# Fitting a nanobody to cobalamin synthesis protein P47K

How can a binder grip a surface that mixes oily side chains with charged ones? Nonpolar groups favor burial, while a charge that loses its water needs new polar partners. This site on cobalamin synthesis protein P47K, from Betaproteobacteria, poses both demands along a helix and its neighboring strands.

Target sequence, possibly a single domain: MHHHRDDIHSFVFESERAFDPMKLERYIGSLTSVYGPDMLRYKGVLYLDGVDRRVVFQGVHMLAVSDALDPWGTRTPSSKIVFIGRNLPEEAICRGLATCLVR

Starting nanobody: QVQLQESGGGLVQAGGSLRLSCAASGGNVIFNFMGWFRQAPGKEREFVAASSRILGVTYYADSVRGRFTISRDNAKNTVYLEMNSLKPEDTAVYYCAASAGPIEDPADPNEYDFWGQGTQVTVSS

Predicted starting complex, target first:
Amino acid sequence: MHHHRDDIHSFVFESERAFDPMKLERYIGSLTSVYGPDMLRYKGVLYLDGVDRRVVFQGVHMLAVSDALDPWGTRTPSSKIVFIGRNLPEEAICRGLATCLVR
Amino acid sequence: QVQLQESGGGLVQAGGSLRLSCAASGGNVIFNFMGWFRQAPGKEREFVAASSRILGVTYYADSVRGRFTISRDNAKNTVYLEMNSLKPEDTAVYYCAASAGPIEDPADPNEYDFWGQGTQVTVSS
């Protein structure tokens, strides 16, 4: 079989619960290792426990970068991460991200 | 083959500043964490600071919070420690450390796979 269909789709994870930074670092590392070739783009703003600034996160395949932006201030902190990729298991990825939230 | 090389140590008066650098070389290794530990004579090696690769989150020992700043340059596999308001109690050999794998506690030296040879920092009163 010479061709695979390009089934590119996108999905969003959102939460007003803060991420545990250590759990999230570990999970994203695992995620990019397993699904990197099929993760065409991912980007978002992260609400991290213990960090009063908005953290921008983005990447292509296995390469990710982050940067701290302005403080949340009076905004309600929340995370929003957009994934764009080929045949990504949306439900499994969102469940995994949810395990990284603080209680 | 991975080598961590610290630089920037030396003698400084109390209240002064120093900037340590640690460059990694000798491999195609991506370090998920890079950081600094220190050991004073007669004491156990203690955590100073660490920074994560993906999220860029920084961790500090309480004794240095607000005075030391860790940063890293992922493109150069280099980590820096900017030390301000130095005290005689900061006198120690400072070691660069890195981990290619996941770590659960950035303050636990057993979680780091690679270590530098150390650089002496001496703060005189």
């Amino acid at each position: 079989m010479h061709h695979h269909r390009d089934d590119i789709h996108s999905f969003v994870f959102e939460s007003e619960r803060a991420f545990d930074p250590m759990k999230l670092e570990r999970y994203i590392g695992s995620l990019t290792s397993v699904y990197g070739p099929d993760m065409l783009r991912y980007k978002g703003v992260l609400y991290l426990d213990g960090v009063d600034r908005r953290v921008v996160f983005q990447g292509v395949h296995m390469l990710a970068v982050s940067d701290a932006l302005d403080p949340w201030g009076t905004r309600t902190p929340s995370s929003k991460i957009v994934f764009i990729g080929r045949n990504l298991p949306e439900e499994a990825i969102c469940r995994g991200l949810a395990t990284c939230l603080v209680r | 083959q991975v080598q961590l090389q610290e630089s920037g140590g030396g003698l400084v008066q109390a209240g002064g500043s120093l900037r340590l650098s640690c460059a990694a070389s000798g491999g195609n290794v991506i370090f998920n964490f890079m950081g600094w530990f220190r050991q004073a004579p007669g004491k156990e090696r203690e955590f100073v600071a660490a920074s994560s690769r993906i999220l860029g989150v920084t961790y500090y020992a309480d004794s240095v919070r607000g005075r030391f700043t860790i940063s890293r340059d992922n493109a150069k596999n280099t980590v820096y420690l900017e030390m301000n308001s130095l005290k005689p109690e900061d006198t120690a050999v400072y070691y660069c450390a890195a981990s290619a794998g996941p770590i659960e506690d950035p303050a636990d030296p057993n979680e780091y796979d690679f270590w530098g040879q150390g650089t002496q920092v001496t703060v005189s009163s």

All structures and binding effects here come from computational prediction, not laboratory measurement. Numbering runs sequentially along each chain rather than following an antibody scheme. Each mutant is made from the current lead, initially the starting nanobody, and compared with it.

## Mutant 1: A107P

Problem: Proline restricts the backbone. What does A107P do in the binder's CDR3?

Solution: Predicted binding is essentially unchanged. Neither Ala107 nor Pro107 makes steady contact with the target, and any stiffening brings no apparent benefit. The current lead stays.

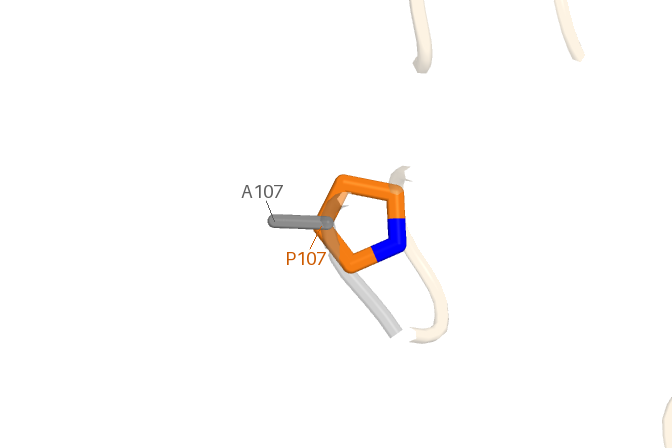
A107P, with the old side chain gray and the new one orange; target residues, blue in these close-ups, are too distant to appear. The close-ups each come from a single predicted structure, whose polar contacts are dashed; a bond that most other predictions lack is treated as absent in the text.

## Mutant 2: N110D

Problem: N110D turns a CDR3 amide into a carboxylate. Does the charge matter?

Solution: Predicted affinity stays about level, and the edit is dropped. Neither Asn110 nor Asp110 has a steady partner on the target.

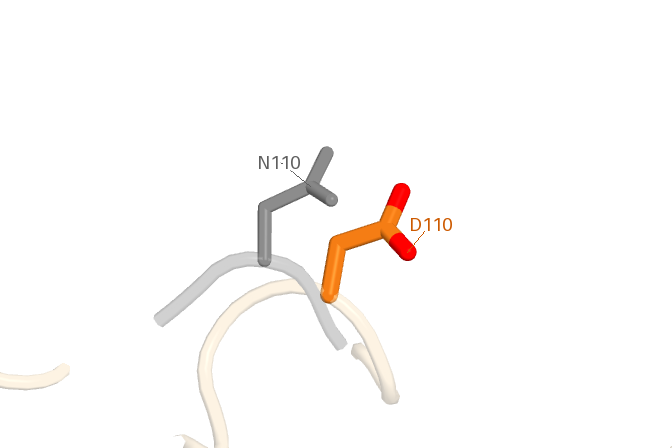
N110D, with no target residue near enough to draw.

## Mutant 3: I54S

Problem: What follows when I54S puts a small, polar side chain in CDR2?

Solution: Predicted binding is sharply reduced. Ile54 packs against the target's Glu25, Ile28 and Phe57, while its backbone hydrogen-bonds to Glu25 and Ser66. With serine, no reliable pose emerges, so new contacts cannot be described. Isoleucine probably anchors the loop by filling a nonpolar space between helix and strand. It stays.

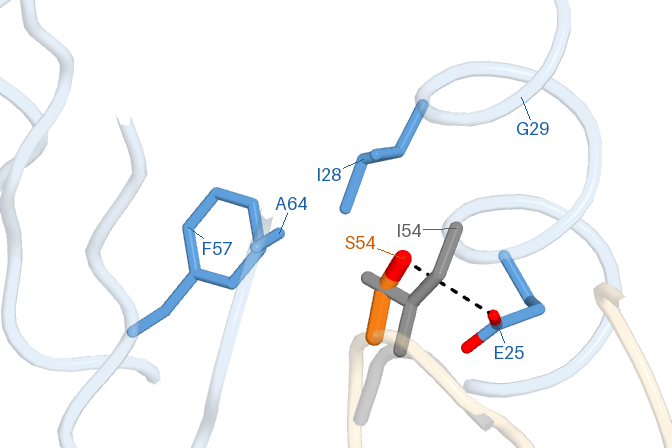
I54S beside the target's Glu25, Ile28, Gly29, Phe57 and Ala64.

## Mutant 4: Y59L and E111T

Problem: Y59L replaces an aromatic ring in CDR2, and E111T removes a charge from CDR3. How does the pair fare?

Solution: It is predicted to improve binding and becomes the current lead. Leu59 packs on the target's Met22 as Tyr59 did, while position 111 has no steady contact before or after. The binder's Ile54 gains packing on the target's Ala64, and the backbones of its Leu55 and Gly56 lose their hydrogen bonds to the target's Ser66. CDR2 may be settling differently, but neither edit can be credited alone.

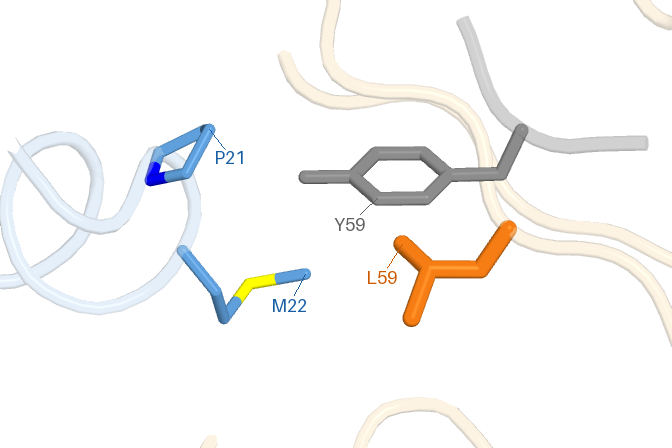
Y59L beside the target's Pro21 and Met22.

## Mutant 5: I54N

Problem: Asparagine is near isoleucine in size, but polar. What does I54N do in CDR2?

Solution: The mutant comes out behind in the prediction. Asn54 keeps the backbone bonds and adds a hydrogen bond to the target's Glu25, but loses contact with the target's Phe57 and Ala64. The binder's Leu55 picks up the target's Ile28 and Phe57, while its Leu59 leaves the target's Met22. Together with serine, this suggests that position 54 needs nonpolar bulk, so isoleucine remains.

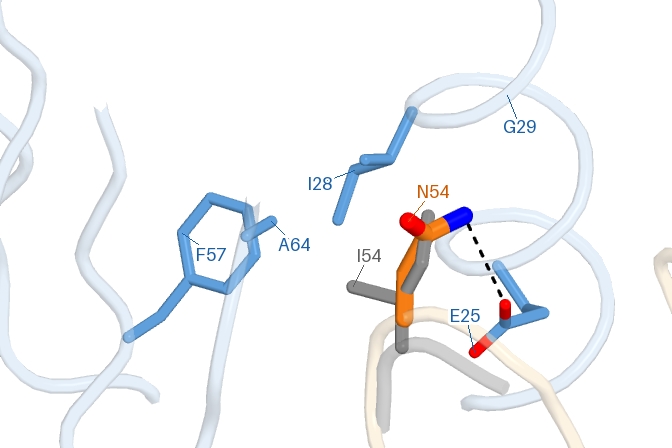
I54N with the target's Glu25, Ile28, Gly29, Phe57 and Ala64.

## Mutant 6: L55T

Problem: L55T shortens a CDR2 side chain and adds a hydroxyl. What is the balance?

Solution: Predicted affinity is lower, and leucine stays. Like Leu55, Thr55 packs on the target's Leu24 and Glu25 and bonds to Glu25 through its backbone. It adds another hydrogen bond to Glu25, and the binder's Gly56 regains its backbone bond to the target's Ser66. These gains may not repay the cost of a smaller, more polar group beside the target's leucine.

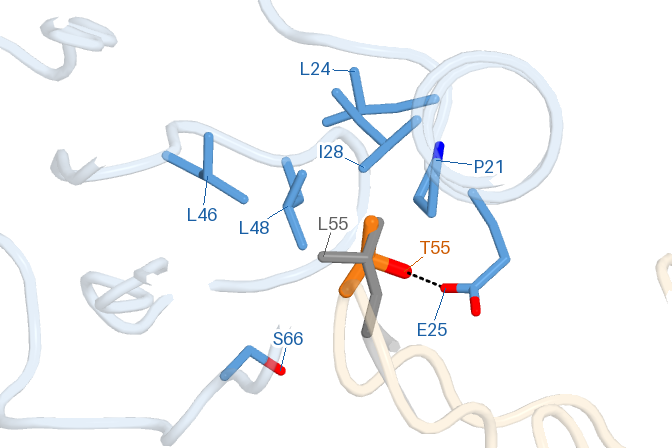
L55T among the target's Pro21, Leu24, Glu25, Ile28, Leu46, Leu48 and Ser66.

## Mutant 7: F33L

Problem: What happens when F33L trades a CDR1 ring for a smaller aliphatic group?

Solution: The edit is expected to enhance affinity and joins the current lead. Phe33 packs on the target's Met22 and Glu25, whereas Leu33 has no steady contact. The binder's Leu59 and Pro106 also lose their packing on that methionine. These losses do not explain the gain, though removing the ring might ease crowding.

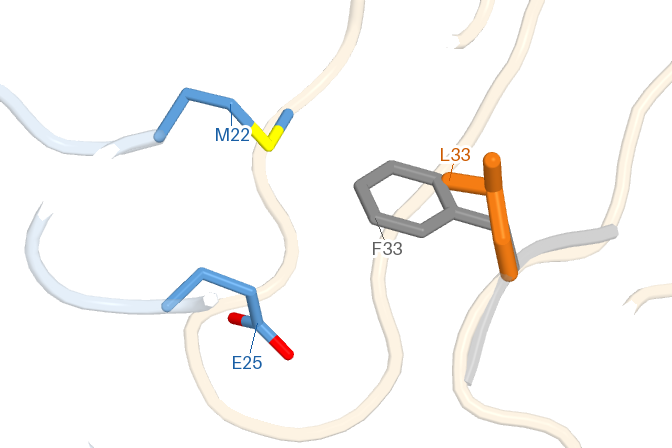
F33L near the target's Met22 and Glu25.

## Mutant 8: L55H

Problem: L55H brings an imidazole into CDR2. How is it received?

Solution: It is predicted to impair binding severely and is dropped. Leu55 lies against the target's Leu24 and Glu25, but the histidine mutant yields no trustworthy pose. As with threonine, polarity seems poorly suited here, and a rigid ring may add a problem of shape.

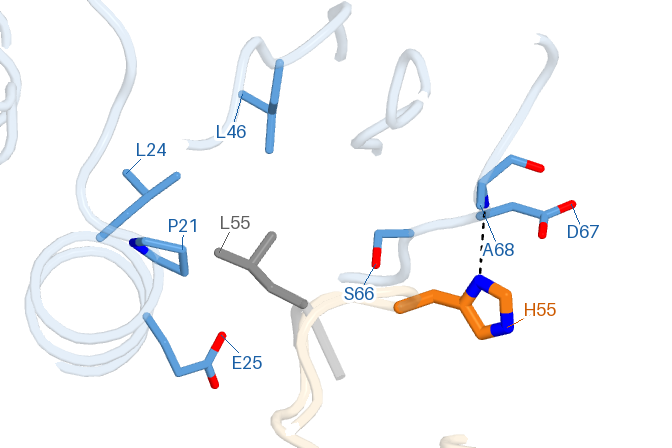
L55H with the target's Pro21, Leu24, Glu25, Leu46, Ser66, Asp67 and Ala68.

## Mutant 9: S52Y

Problem: S52Y moves a CDR2 hydroxyl to the end of an aromatic ring. With what result?

Solution: Predicted affinity is much lower, so serine stays. Ser52 packs on and hydrogen-bonds to the target's Glu25. Tyr52 packs on the target's Met22 and Glu25 but loses that bond. In the binder, Arg53 also loses its backbone bond to the glutamate, and Ile54 its packing there. New packing of the binder's Leu55 and Leu59 on the target's Ile28 and Met22, respectively, evidently cannot compensate. The ring probably pries the loop away from Glu25.

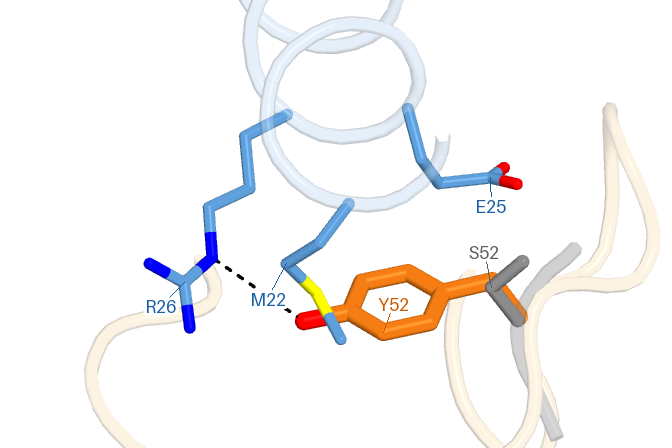
S52Y beside the target's Met22, Glu25 and Arg26.

## Mutant 10: S52T

Problem: What does S52T, adding a single methyl group, do at the same position?

Solution: Predicted binding is improved, and this mutant becomes the current lead. Thr52 retains serine's hydrogen bond and packing with the target's Glu25 and also reaches the target's Met22. Tyrosine reaches that methionine too, so the likely advantage lies in adding packing while keeping the hydroxyl in place.

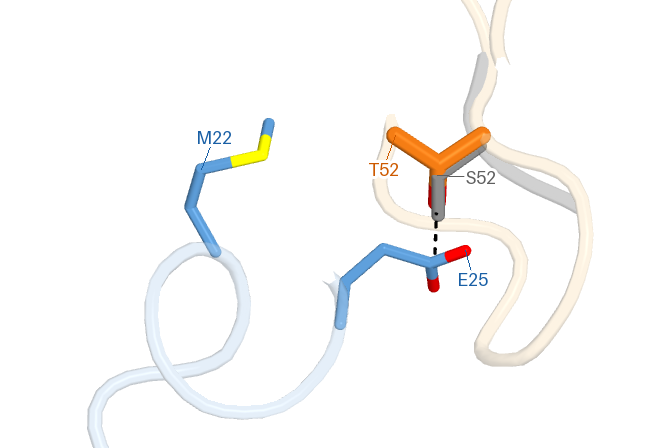
S52T beside the target's Met22 and Glu25.

## Mutant 11: D105Y

Problem: D105Y exchanges a CDR3 acid for an aromatic group. How does affinity respond?

Solution: The edit is expected to reduce affinity and is set aside. Neither Asp105 nor Tyr105 steadily touches the target, although the binder's Ile103 gains packing on the target's Glu25. The contacts leave the decline unexplained; aspartate may help shape the loop.

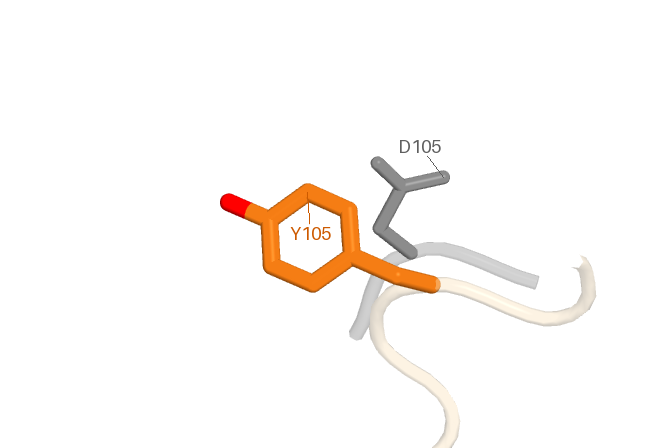
D105Y, with no target residue within drawing range.

## Mutant 12: G101P

Problem: G101P replaces the most flexible residue with the most constrained. How does CDR3 respond?

Solution: Predicted binding is reduced, and glycine remains. Gly101 has no steady contact, and Pro101 only grazes the target's Gly29. The binder's Arg53 gains a hydrogen bond to the backbone of the target's Ala64. On the target's Met22, the binder's Pro106 gains packing while its Val57 loses it. Proline may force a less favorable loop conformation.

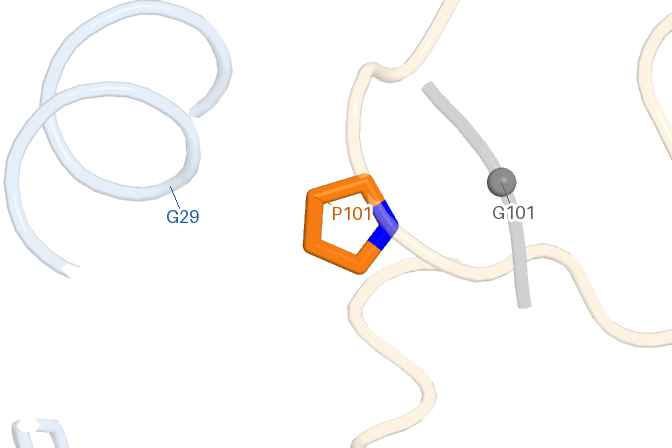
G101P near the target's Gly29.

## Mutant 13: V29F

Problem: Does V29F, which enlarges a nonpolar CDR1 side chain, make a difference?

Solution: The prediction is about even, so the current lead stands. Neither the binder's Val29 nor Phe29 makes steady target contact, leaving the extra surface apparently unused.

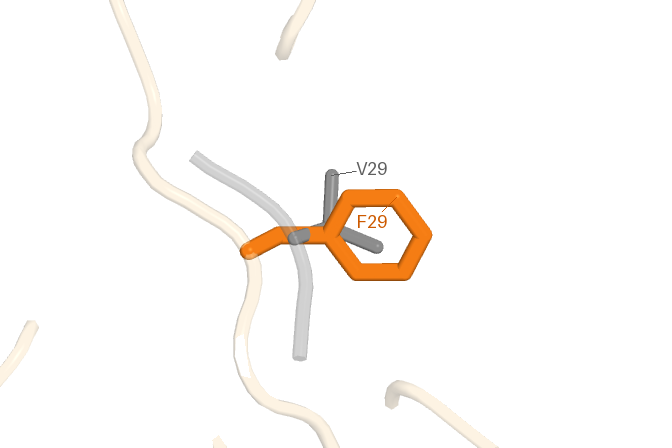
V29F, with no target residue close enough to show.

## Mutant 14: I103G

Problem: I103G removes a CDR3 side chain altogether. What follows?

Solution: The mutant comes out far behind in the prediction and is dropped. Ile103 packs on the target's Arg26 and hydrogen-bonds to it through the backbone. Gly103 merely brushes the target's Met22 and Arg26. Arginine offers a long hydrocarbon stem, and isoleucine's packing against it probably holds the backbone in position to bond.

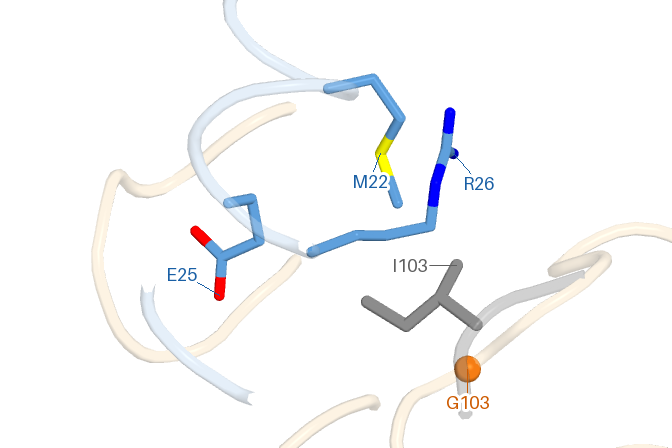
I103G with the target's Met22, Glu25 and Arg26.

## Mutant 15: N110D

Problem: The current lead has changed since mutant 2. What does N110D do in CDR3 now?

Solution: Predicted binding is again practically unchanged. Both Asn110 and Asp110 still lack steady target contacts, and asparagine is kept.

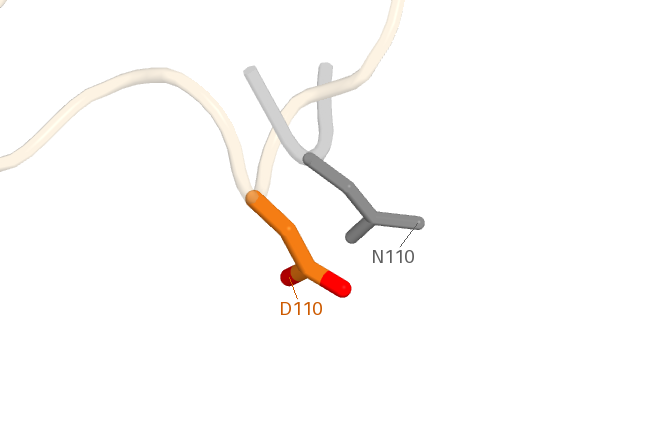
N110D in the current lead, with no target residue near enough to draw.

## Mutant 16: T52H

Problem: Histidine, like threonine, can donate a hydrogen bond. How does T52H fare in CDR2?

Solution: It is predicted to impair binding greatly, and threonine stays. Thr52 packs on the target's Met22 and Glu25 and bonds to the latter; with His52, the complex cannot be placed with confidence. Taken with tyrosine, this suggests too little room for a ring.

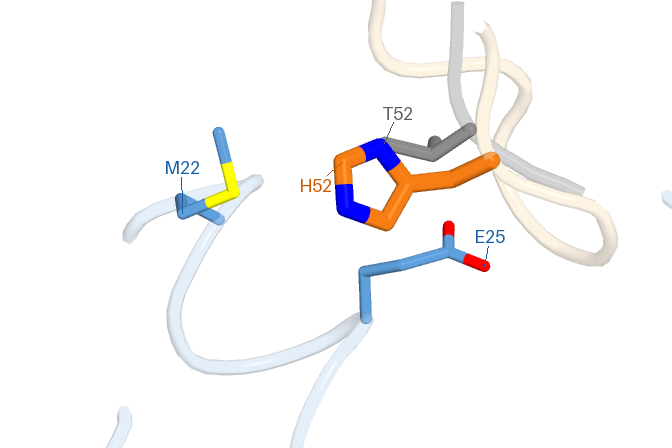
T52H beside the target's Met22 and Glu25.

## Mutant 17: V57H

Problem: What does V57H, which introduces a larger and more polar group, do farther along CDR2?

Solution: Predicted affinity is lower, and the edit is not kept. The binder's His57 packs on the target's Pro21 and Met22, as Val57 does. Its Leu55 regains a backbone bond to the target's Ser66, but its Ile103 loses packing on the target's Arg26. Histidine may suit this nonpolar patch less well, or shift the binder at CDR3's expense.

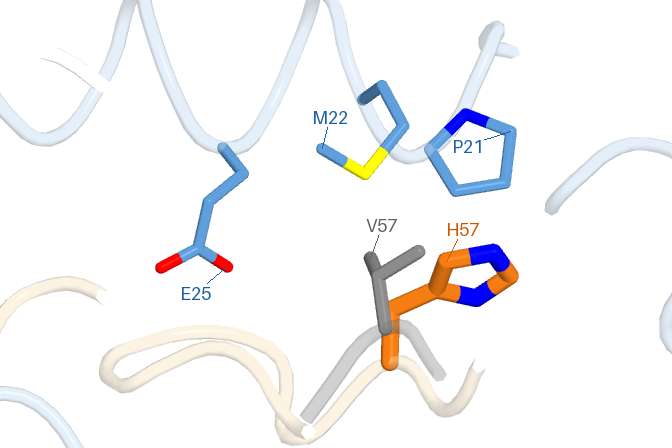
V57H with the target's Pro21, Met22 and Glu25.

## What this target wants

The best design carries F33L, S52T, Y59L and E111T. It comes out far ahead of the start in the prediction, with a confidently modelled interface.

Final sequence: QVQLQESGGGLVQAGGSLRLSCAASGGNVIFNLMGWFRQAPGKEREFVAASTRILGVTLYADSVRGRFTISRDNAKNTVYLEMNSLKPEDTAVYYCAASAGPIEDPADPNTYDFWGQGTQVTVSS

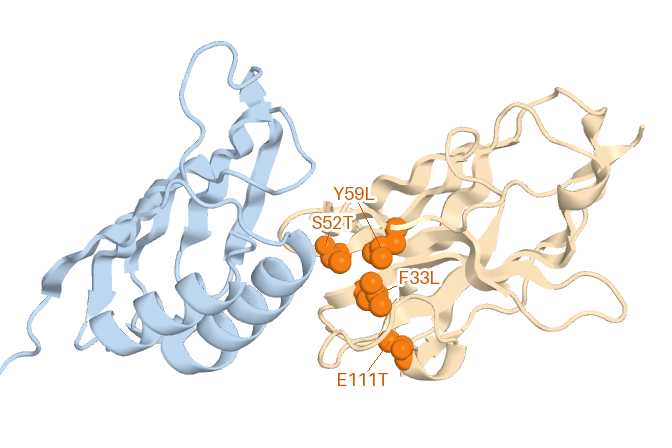
The whole final complex, with the target pale blue, the binder pale orange and the side chains that differ from the start as orange spheres.

The predictions favor a CDR2 that surrounds the target's Glu25 with hydrogen bonds, from the Thr52 hydroxyl and the backbones of Arg53, Ile54 and Leu55. Position 52 does best with a small hydroxyl-bearing side chain whose methyl can reach the target's Met22.

Around this polar center, they favor aliphatic side chains: the binder's Ile54 against the target's Ile28 and Phe57, its Leu55 against the target's Leu24, and its Val57 against the target's Pro21 and Met22. In CDR3, Ile103 packs on the target's Arg26, which also bonds to the backbones of the binder's Ile103 and Glu104. Leucine is preferred to phenylalanine at binder position 33, despite making no steady contact.

In the binder, the predictions argue against rings at 52, polar replacements at 54, 55 and 57, proline at 101, glycine at 103 and tyrosine at 105. Extra hydrogen bonds to the target's Glu25 bring no predicted gain when they come at the price of a nonpolar side chain.